# Mutating a minibinder against a BFN domain-containing protein

Target, a BFN domain-containing protein from Planctomycetota: MMIEMVLSRIVTSDKRETQLIWLKEREGERSFAILIGPCEARAIEYHIKKFPTPRPLTHDLLASVITELNCQLERIEITELKNGIYFARLIIRQDGEVVEVDSRPSDAIALALRHNSPIFCAEKVIEEAAQFP

Starting minibinder, 81 residues: QKKKKLSKSEKKDLLLMTEFIEEILEEELEESGGSSEEELEEVLKDIYYDNYIASFDEDGTVTEAISYEELLQLIKDYRNQ

Modelled complex:
């Protein structure tokens, strides 16, 4: 079962290689954190802050490629948690067909924010993530 | 009304954030050799203003960010466990 999620918190640091984001159920109380890299964290932070850049960031470019190819990012899905690693996919509509693209959650979220696409998570992932103190 | 009883999940989220910031703080204090509360607060203040910390409601609207004073209290409580 897929549960709609929202980005609920971000913590970034120039001093660390890994950063933190949290996803929370849109209509519930469950949440969990994901460790992400600095590039994806910057992409998320800059989008949220509406920080202007003179040239597109990588995730701006990816979002534009989807649009310019006349595709629609319908949603992203976080599908698995294996050995501490979260797996996601992009659900892209092209000419009435659905194309699924493997992705890190960090990249998928950065794109979803740019496209205002909903974020979904498999309930099993939420349950597995809750087992970490 | 802004303040609600924290759920189990919200408490866990705050703890993870506190642990993340504490790790940075410990590394900075070890490099400086400082151990006084004054040095801790000075370093934590630098970390707070150098990092991006934001929270959001279910609609994606930025909610009140954690204040420096709240972060300091979380760190102090964490260190006293």
């Amino acid at each position: 079962m897929m549960i709609e999620m929202v980005l609920s918190r971000i913590v970034t640091s120039d001093k660390r290689e890994t950063q933190l984001i949290w996803l929370k159920e849109r209509e519930g109380e469950r949440s969990f954190a994901i460790l992400i890299g600095p590039c994806e964290a910057r992409a998320i932070e800059y989008h949220i802050k509406k920080f202007p850049t003179p040239r597109p960031l990588t995730h701006d470019l990816l979002a534009s490629v989807i649009t310019e190819l006349n595709c629609q990012l319908e949603r992203i899905e976080i599908t698995e948690l294996k050995n501490g690693i979260y797996f996601a996919r992009l659900i892209i509509r092209q000419d009435g067909e659905v194309v699924e693209v493997d992705s890190r959650p960090s990249d998928a979220i950065a794109l979803a924010l740019r496209h205002n696409s909903p974020i979904f998570c498999a309930e099993k992932v939420i349950e597995e993530a809750a087992q970490f103190p | 009304q802004k303040k609600k009883k924290l759920s189990k999940s919200e408490k866990k989220d705050l703890l993870l954030m506190t642990e993340f910031i504490e790790e940075i703080l410990e590394e900075e204090l070890e490099e400086s050799g400082g151990s006084s509360e004054e040095e801790l607060e000075e370093v934590l203040k630098d970390i707070y203003y150098d990092n991006y910390i934001a929270s959001f409601d279910e609609d994606g609207t930025v909610t009140e960010a954690i204040s420096y004073e709240e972060l300091l209290q979380l760190i102090k409580d964490y260190r006293n466990q």

The site centered on the target strand running from Val6 to Ser13. The binder's first strand paired with it through backbone hydrogen bonds, reaching toward target helix residues Glu45, Ile48 and Lys49. The binder's first helix lay across target Val11, Leu20 and Trp22, while its acidic side chains met target Arg16 and a binder loop met target Arg26.

Nothing was measured in an assay; all structures and effects on binding are model predictions. Each mutant was built on the current lead, initially the starting design, and compared with it. All mutations were in the binder.

## D13L and F56A

Binder Asp13, in the helix, hydrogen-bonded to target Trp22 and Ser31. Binder Phe56, in the strand, rested against target Leu7 through Ile10 and Ile48. The paired substitutions were predicted to destabilize the complex. No reliable pose emerged, and the loss of polar bonding could not be separated from the loss of aromatic packing.

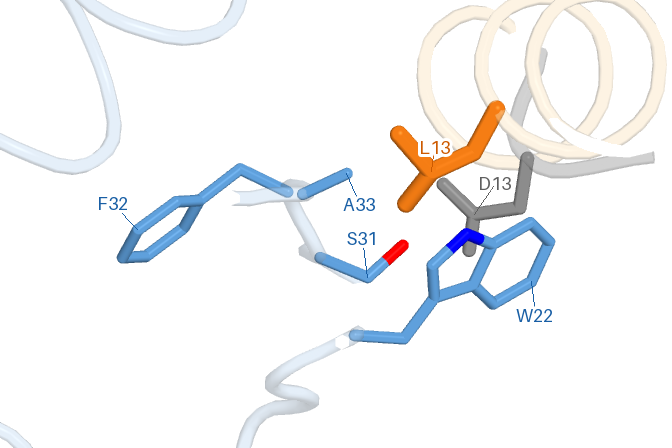
D13L near target Trp22, Ser31, Phe32 and Ala33, with the old side chain gray, the new one orange and target residues blue. The close-ups each come from a single predicted structure, whose polar contacts are dashed; some don't hold up in repeat predictions, and the text doesn't count them.

## E23R and Y52G

Binder Glu23 formed a salt bridge with target Arg16, and binder Tyr52 lay against target Ile10, Glu45 and Lys49. Computed binding went down. Arg23 put a positive charge beside Arg16, while Gly52 kept its backbone bonds to target Thr12 but had no side chain to pack. Either change could have been responsible.

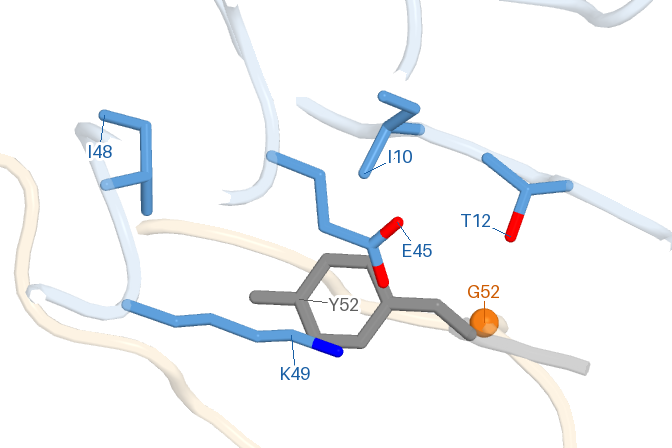
Y52G with target Ile10, Thr12, Glu45, Ile48 and Lys49.

## Y52R and E58V

This mutant replaced the Tyr52 ring and also binder Glu58, a loop residue whose backbone hydrogen-bonded to target Arg26. Computed binding stayed about level, so the current lead was retained. Arg52 still paired with target Thr12 but lost the side-chain packing, and Val58 only grazed the target. New contacts along the binder helix, including Met17 with target Arg9, may have compensated.

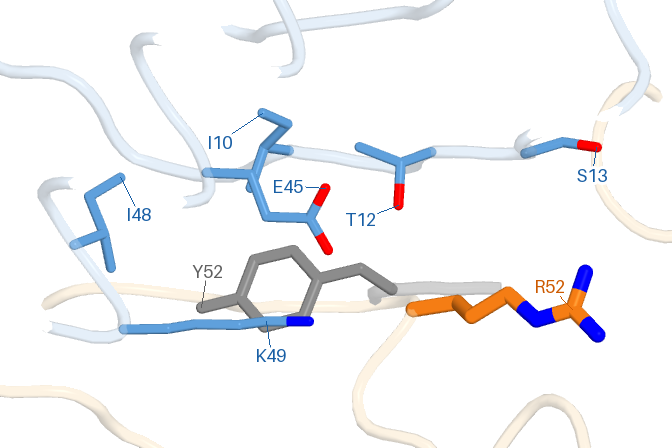
Y52R with target Ile10, Thr12, Ser13, Glu45, Ile48 and Lys49.

## D13L

Here Asp13, the partner of target Trp22 and Ser31, was changed alone. The mutation was computed to be strongly unfavorable, and the binder could not be placed with confidence. Leucine is similar in size to aspartate but its side chain cannot accept hydrogen bonds, which suggested that this spot needed polar chemistry.

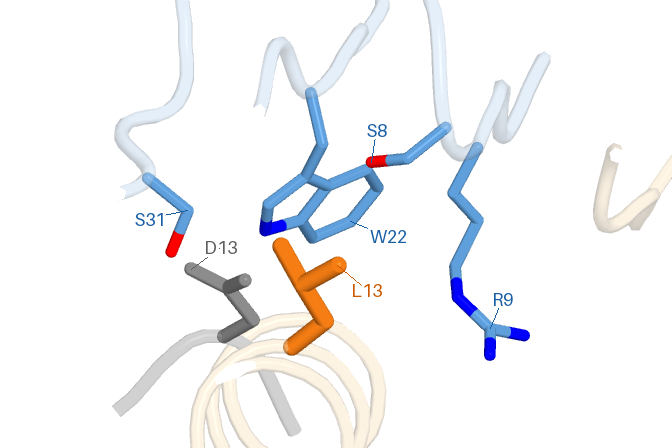
D13L with target Ser8, Arg9, Trp22 and Ser31.

## M17E and A54G

Binder Met17 packed against target Val11 and Trp22, and the backbone of binder Ala54 paired with target Ile10. Together, the mutations were expected to hurt. The pose became uncertain. A charge on a hydrophobic patch and a flexible glycine in a strand were both plausible causes.

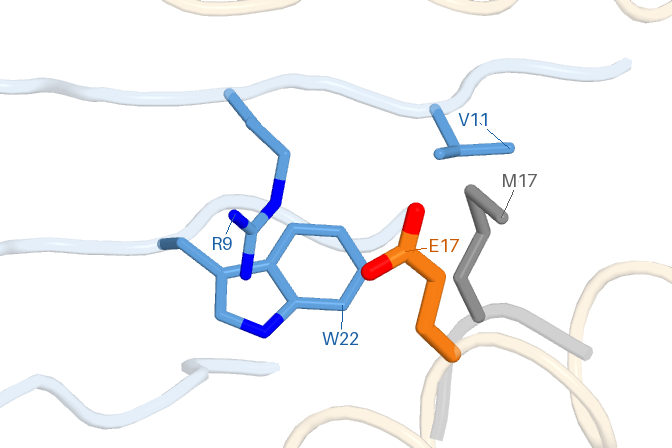
M17E with target Arg9, Val11 and Trp22.

## E58P

Binder Glu58 held target Arg26 through its backbone. With proline there, predicted binding was essentially unchanged, and the mutation was not kept. The hydrogen bond survived, as fits a contact that did not involve the glutamate side chain.

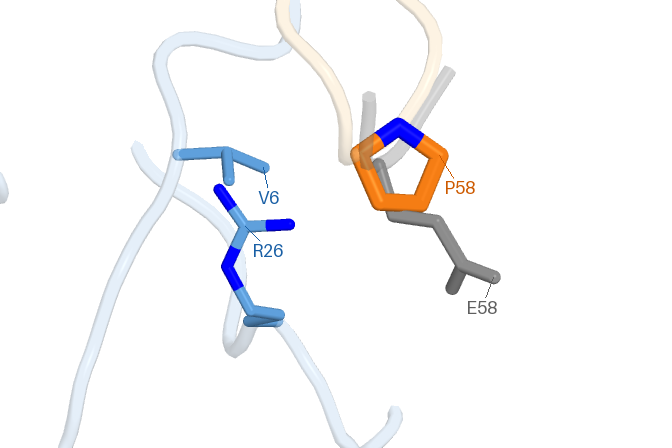
E58P with target Val6 and Arg26.

## E28W and D59E

Binder Glu28 lay against target Lys15, and binder Asp59 made a salt bridge with target Arg26. The double mutant was predicted to destabilize the complex severely, and it gave no dependable pose. Swapping an acid for a bulky ring beside a lysine was the more drastic change, but lengthening the acid at 59 might also have mattered.

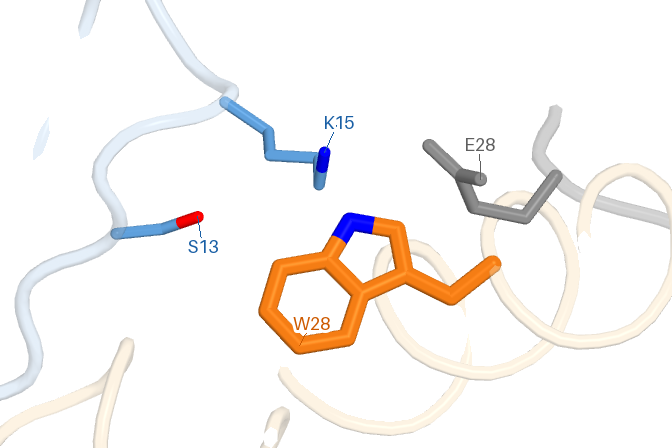
E28W with target Ser13 and Lys15.

## S9K

Binder Ser9 hydrogen-bonded to the side chain and backbone of target Ser31. Lysine was computed to be unfavorable. It leaned on target Glu29 instead, probably because it was too long to reproduce serine's close-range bonds.

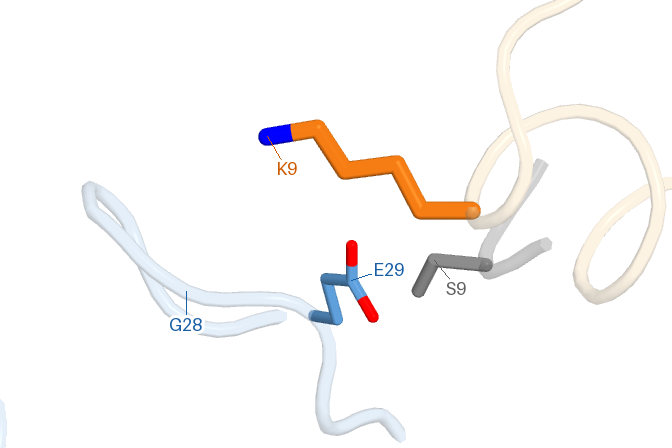
S9K near target Gly28 and Glu29, with the old binder overlaid on the new pose.

## L16P

Binder Leu16, in the helix, only brushed target Leu20, Trp22, Ala33 and Pro133. Proline was predicted to stabilize the complex greatly, and this mutant became the current lead.

Pro16 packed against target Leu20 and Ala33. Binder Leu14 now reached target Arg9, and the backbones of binder Asp13 and Glu23 bonded to target Trp22 and Arg16, respectively, while binder Lys12 let go of target Phe132 and Pro133. Proline usually disrupts helices, but here its compact ring, or a bend it introduced, may have seated the helix more closely.

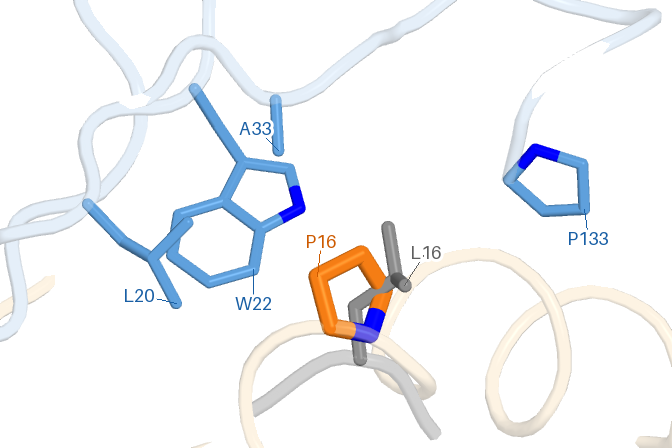
L16P with target Leu20, Trp22, Ala33 and Pro133.

## E58P on the Pro16 background

In the current lead, the Glu58 backbone still bonded to target Arg26. This time proline lowered computed binding. Pro58 lost the bond and made only glancing contact with target Val6 and Arg26. A rigid loop residue was apparently tolerated only while that bond could form.

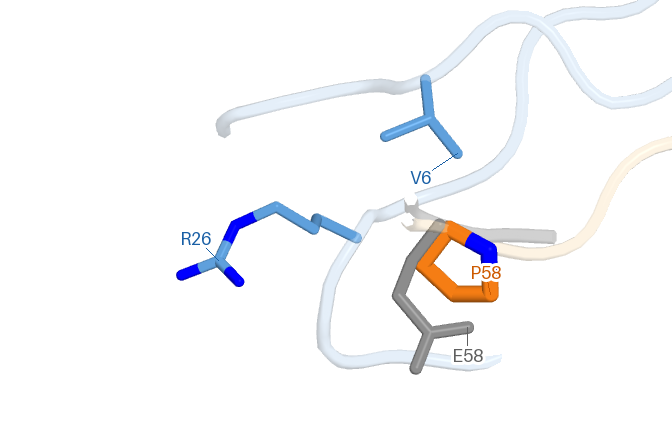
E58P with target Val6 and Arg26.

## E27A

Binder Glu27 shared target Arg16 with Glu23, each forming a salt bridge. Alanine was expected to help, and it was carried forward with Pro16. Ala27 made no lasting target contact, but binder Phe20 gained packing on target Thr12 and Gln19 and took over the backbone bond to Arg16 from Glu23. Removing the second acid may have freed Arg16 to settle nearer Phe20.

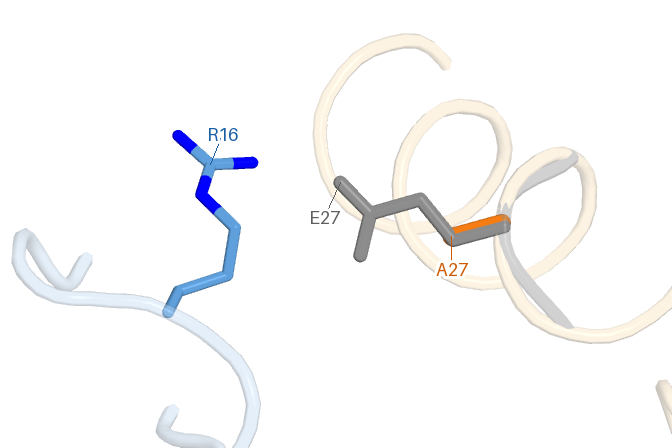
E27A with target Arg16.

## Y52I

The binder's Tyr52 ring spanned target Ile10, Glu45 and Lys49. With isoleucine, computed binding went down sharply. Backbone pairing with target Thr12 remained, but the side-chain packing vanished, as did the bond from binder Glu58 to target Arg26. Isoleucine suits strands, yet it probably lacked the reach of tyrosine or the arginine tried earlier.

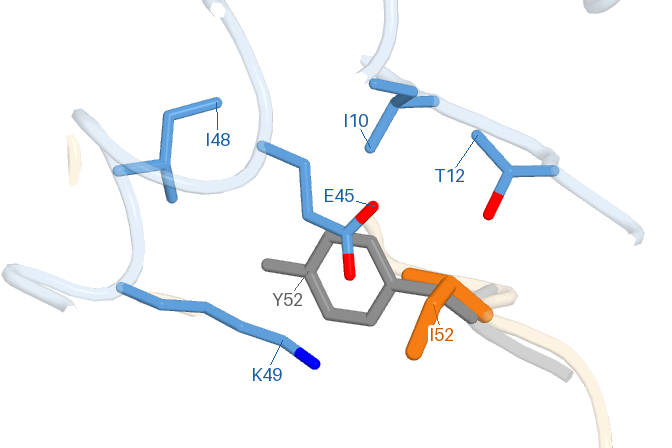
Y52I with target Ile10, Thr12, Glu45, Ile48 and Lys49.

## A54I

Binder Ala54 engaged target Ile10 through its backbone. Isoleucine was computed to be highly unfavorable. The pairing persisted and binder Asp13 even gained a bond to target Trp22, so the contacts did not explain the drop. Crowding by the branched side chain was one possibility.

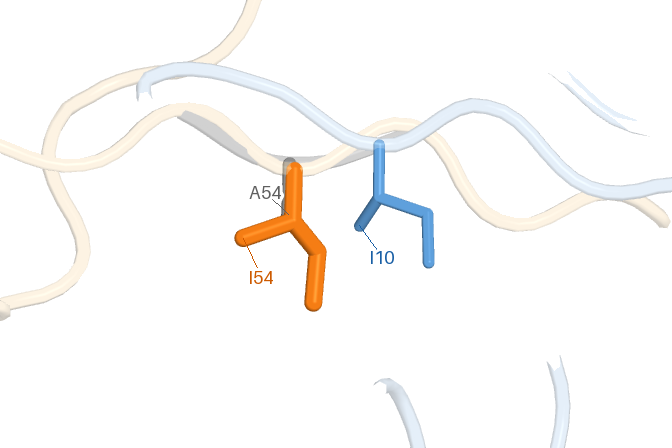
A54I with target Ile10.

## F20W

Binder Phe20 nestled among target Val11, Thr12, Ser13, Arg16, Gln19 and Leu20. Tryptophan was expected to hurt considerably. It kept all those neighbors and added a hydrogen bond to the target Thr18 backbone. The contacts offered no reason for the loss, though the larger ring may have strained a snug fit.

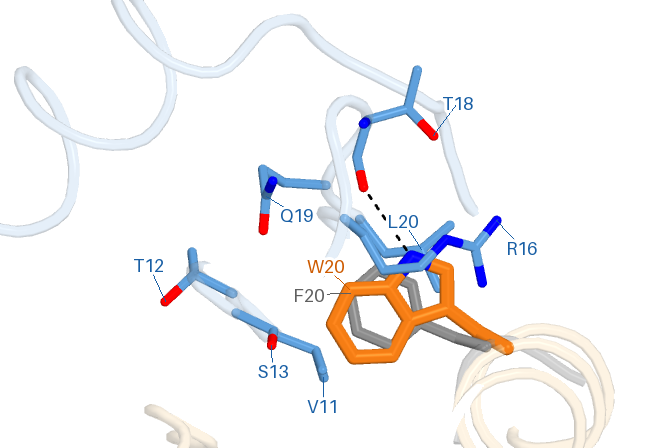
F20W with target Val11, Thr12, Ser13, Arg16, Thr18, Gln19 and Leu20.

## E23D

Binder Glu23 both packed against target Arg16 and formed a salt bridge with it. Aspartate was computed to be roughly neutral and was not adopted. The shorter acid gave up the packing but kept the bridge, suggesting that charge mattered more than length.

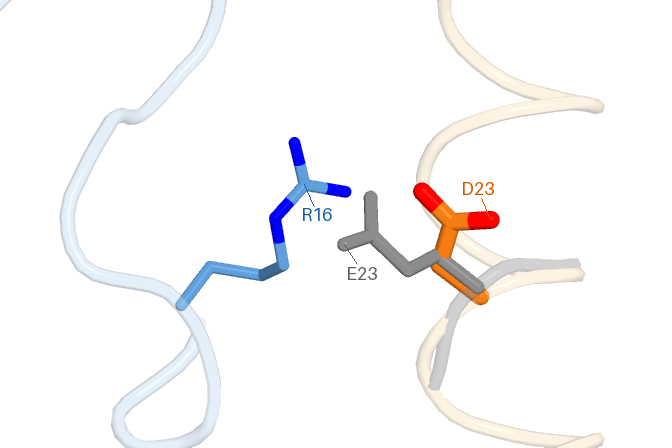
E23D with target Arg16.

## A54I and V62E

This mutant changed Ala54, the backbone partner of target Ile10, along with binder Val62, a loop residue that just skimmed target Ile48. A large destabilization of the complex was predicted. Ile54 now packed on Ile10 while binder Tyr52 lost that contact, and Glu62 had no steady partner. Given the result for A54I alone, isoleucine was the likely cause, perhaps by displacing the tyrosine.

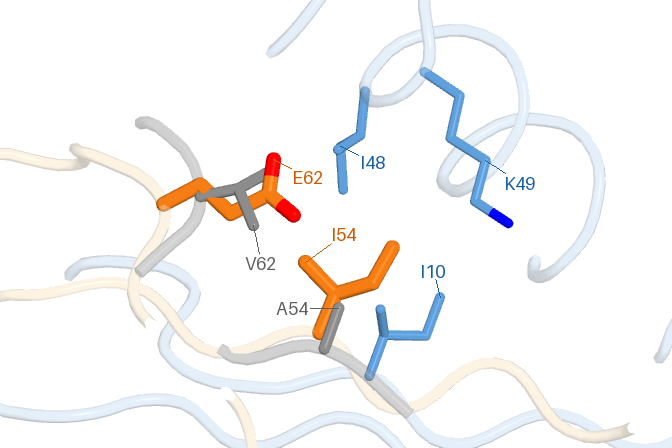
A54I and V62E with target Ile10, Ile48 and Lys49.

## F56W

Binder Phe56 covered target Leu7 through Ile10 and Ile48, and its backbone paired with target Ser8. Computed binding fell steeply with tryptophan. The new ring touched the same residues, but binder Glu58 lost its bond to target Arg26. The extra bulk may have nudged the adjoining loop out of place.

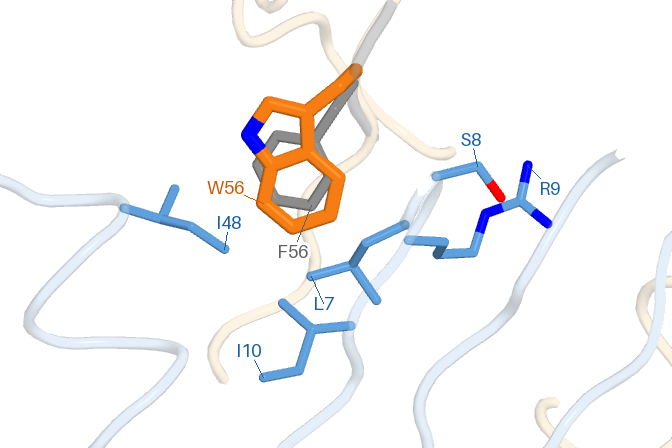
F56W with target Leu7, Ser8, Arg9, Ile10 and Ile48.

## Y52V

Tyr52, lying against target Ile10, Glu45 and Lys49, was next exchanged for valine. The mutation was predicted to destabilize the complex. Like isoleucine, valine kept only the backbone pairing with target Thr12, again consistent with insufficient reach. Why the smaller residue cost less was unclear.

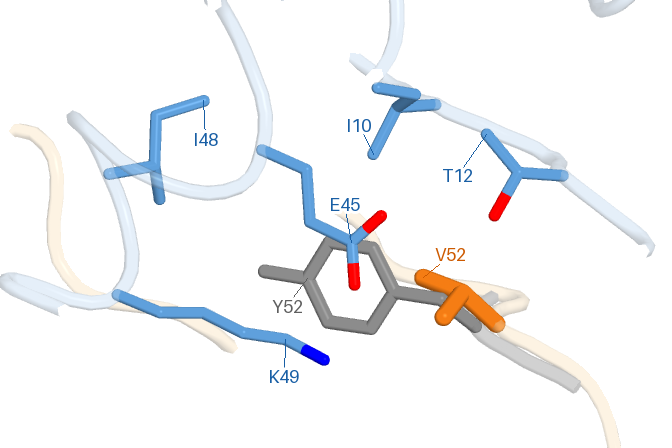
Y52V with target Ile10, Thr12, Glu45, Ile48 and Lys49.

## N51T and V62E

Binder Asn51, in the strand, hydrogen-bonded to and rested on target Ser13, while binder Val62 had slight contact with target Ile48. The pair was computed to be favorable, and this mutant became the current lead.

Thr51 touched target Val11 through Ser13 only lightly, and Glu62 made no persistent contact. Binder Pro16 gained packing on target Trp22, while binder Phe56 lost target Leu7, Arg9 and Ile10. These shifts did not clearly account for the gain. Threonine's preference for strands or a charge in an exposed loop might have helped, but neither mutation was tested alone.

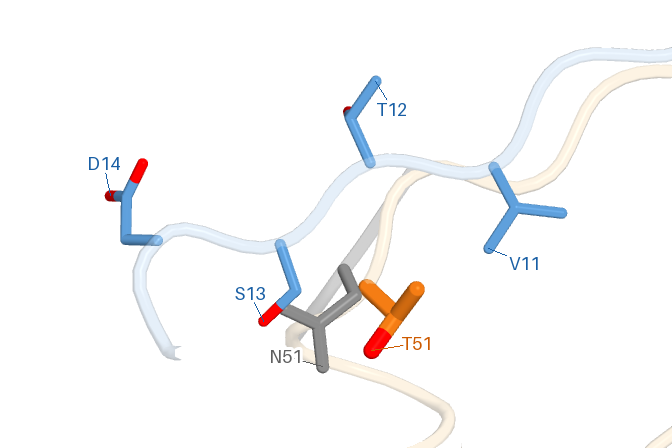
N51T with target Val11, Thr12, Ser13 and Asp14.

## The final design

The best design overall carried L16P, E27A, N51T and V62E. Its interface was modelled with confidence, and its predicted binding was far above that of the starting design.

Final sequence: QKKKKLSKSEKKDLLPMTEFIEEILEAELEESGGSSEEELEEVLKDIYYDTYIASFDEDGTETEAISYEELLQLIKDYRNQ

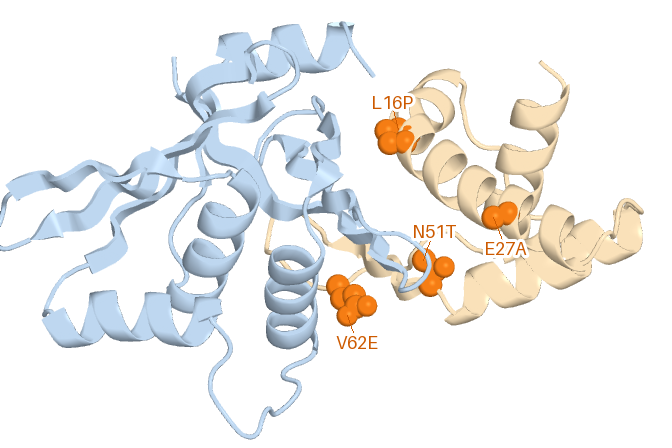
The whole final complex, with the target pale blue, the binder pale orange and side chains that differ from the start as orange spheres.

## What the predictions favor against this target

The predictions favor a binder strand whose residues 52, 54 and 56 pair with the backbone of target Thr12, Ile10 and Ser8. Position 52 suits tyrosine, which reaches target Glu45 and Lys49, although arginine was tolerated in a double mutant. Position 54 suits a small alanine, and position 56 a phenylalanine against target Ile48.

On the binder helix, the models favor aspartate at 13, facing target Arg9, Trp22 and Ser31, and a compact proline at 16 against target Leu20, Trp22 and Ala33. Hydrophobic Met17 and Phe20 cover the surface around target Val11. Target Arg16 appears best served by an acid at binder position 23, with alanine at 27. Binder Glu28 and Asp59 complement target Lys15 and Arg26, though neither was varied alone. Thr51 and Glu62 are supported only as a pair.

The changes to avoid, by these predictions, are leucine at 13, lysine at 9, isoleucine or valine at 52, isoleucine at 54, tryptophan at 20 or 56, and proline at 58 once Pro16 is present. Larger side chains that kept or added contacts repeatedly lowered computed binding, so a close fit appears to matter more here than bulk.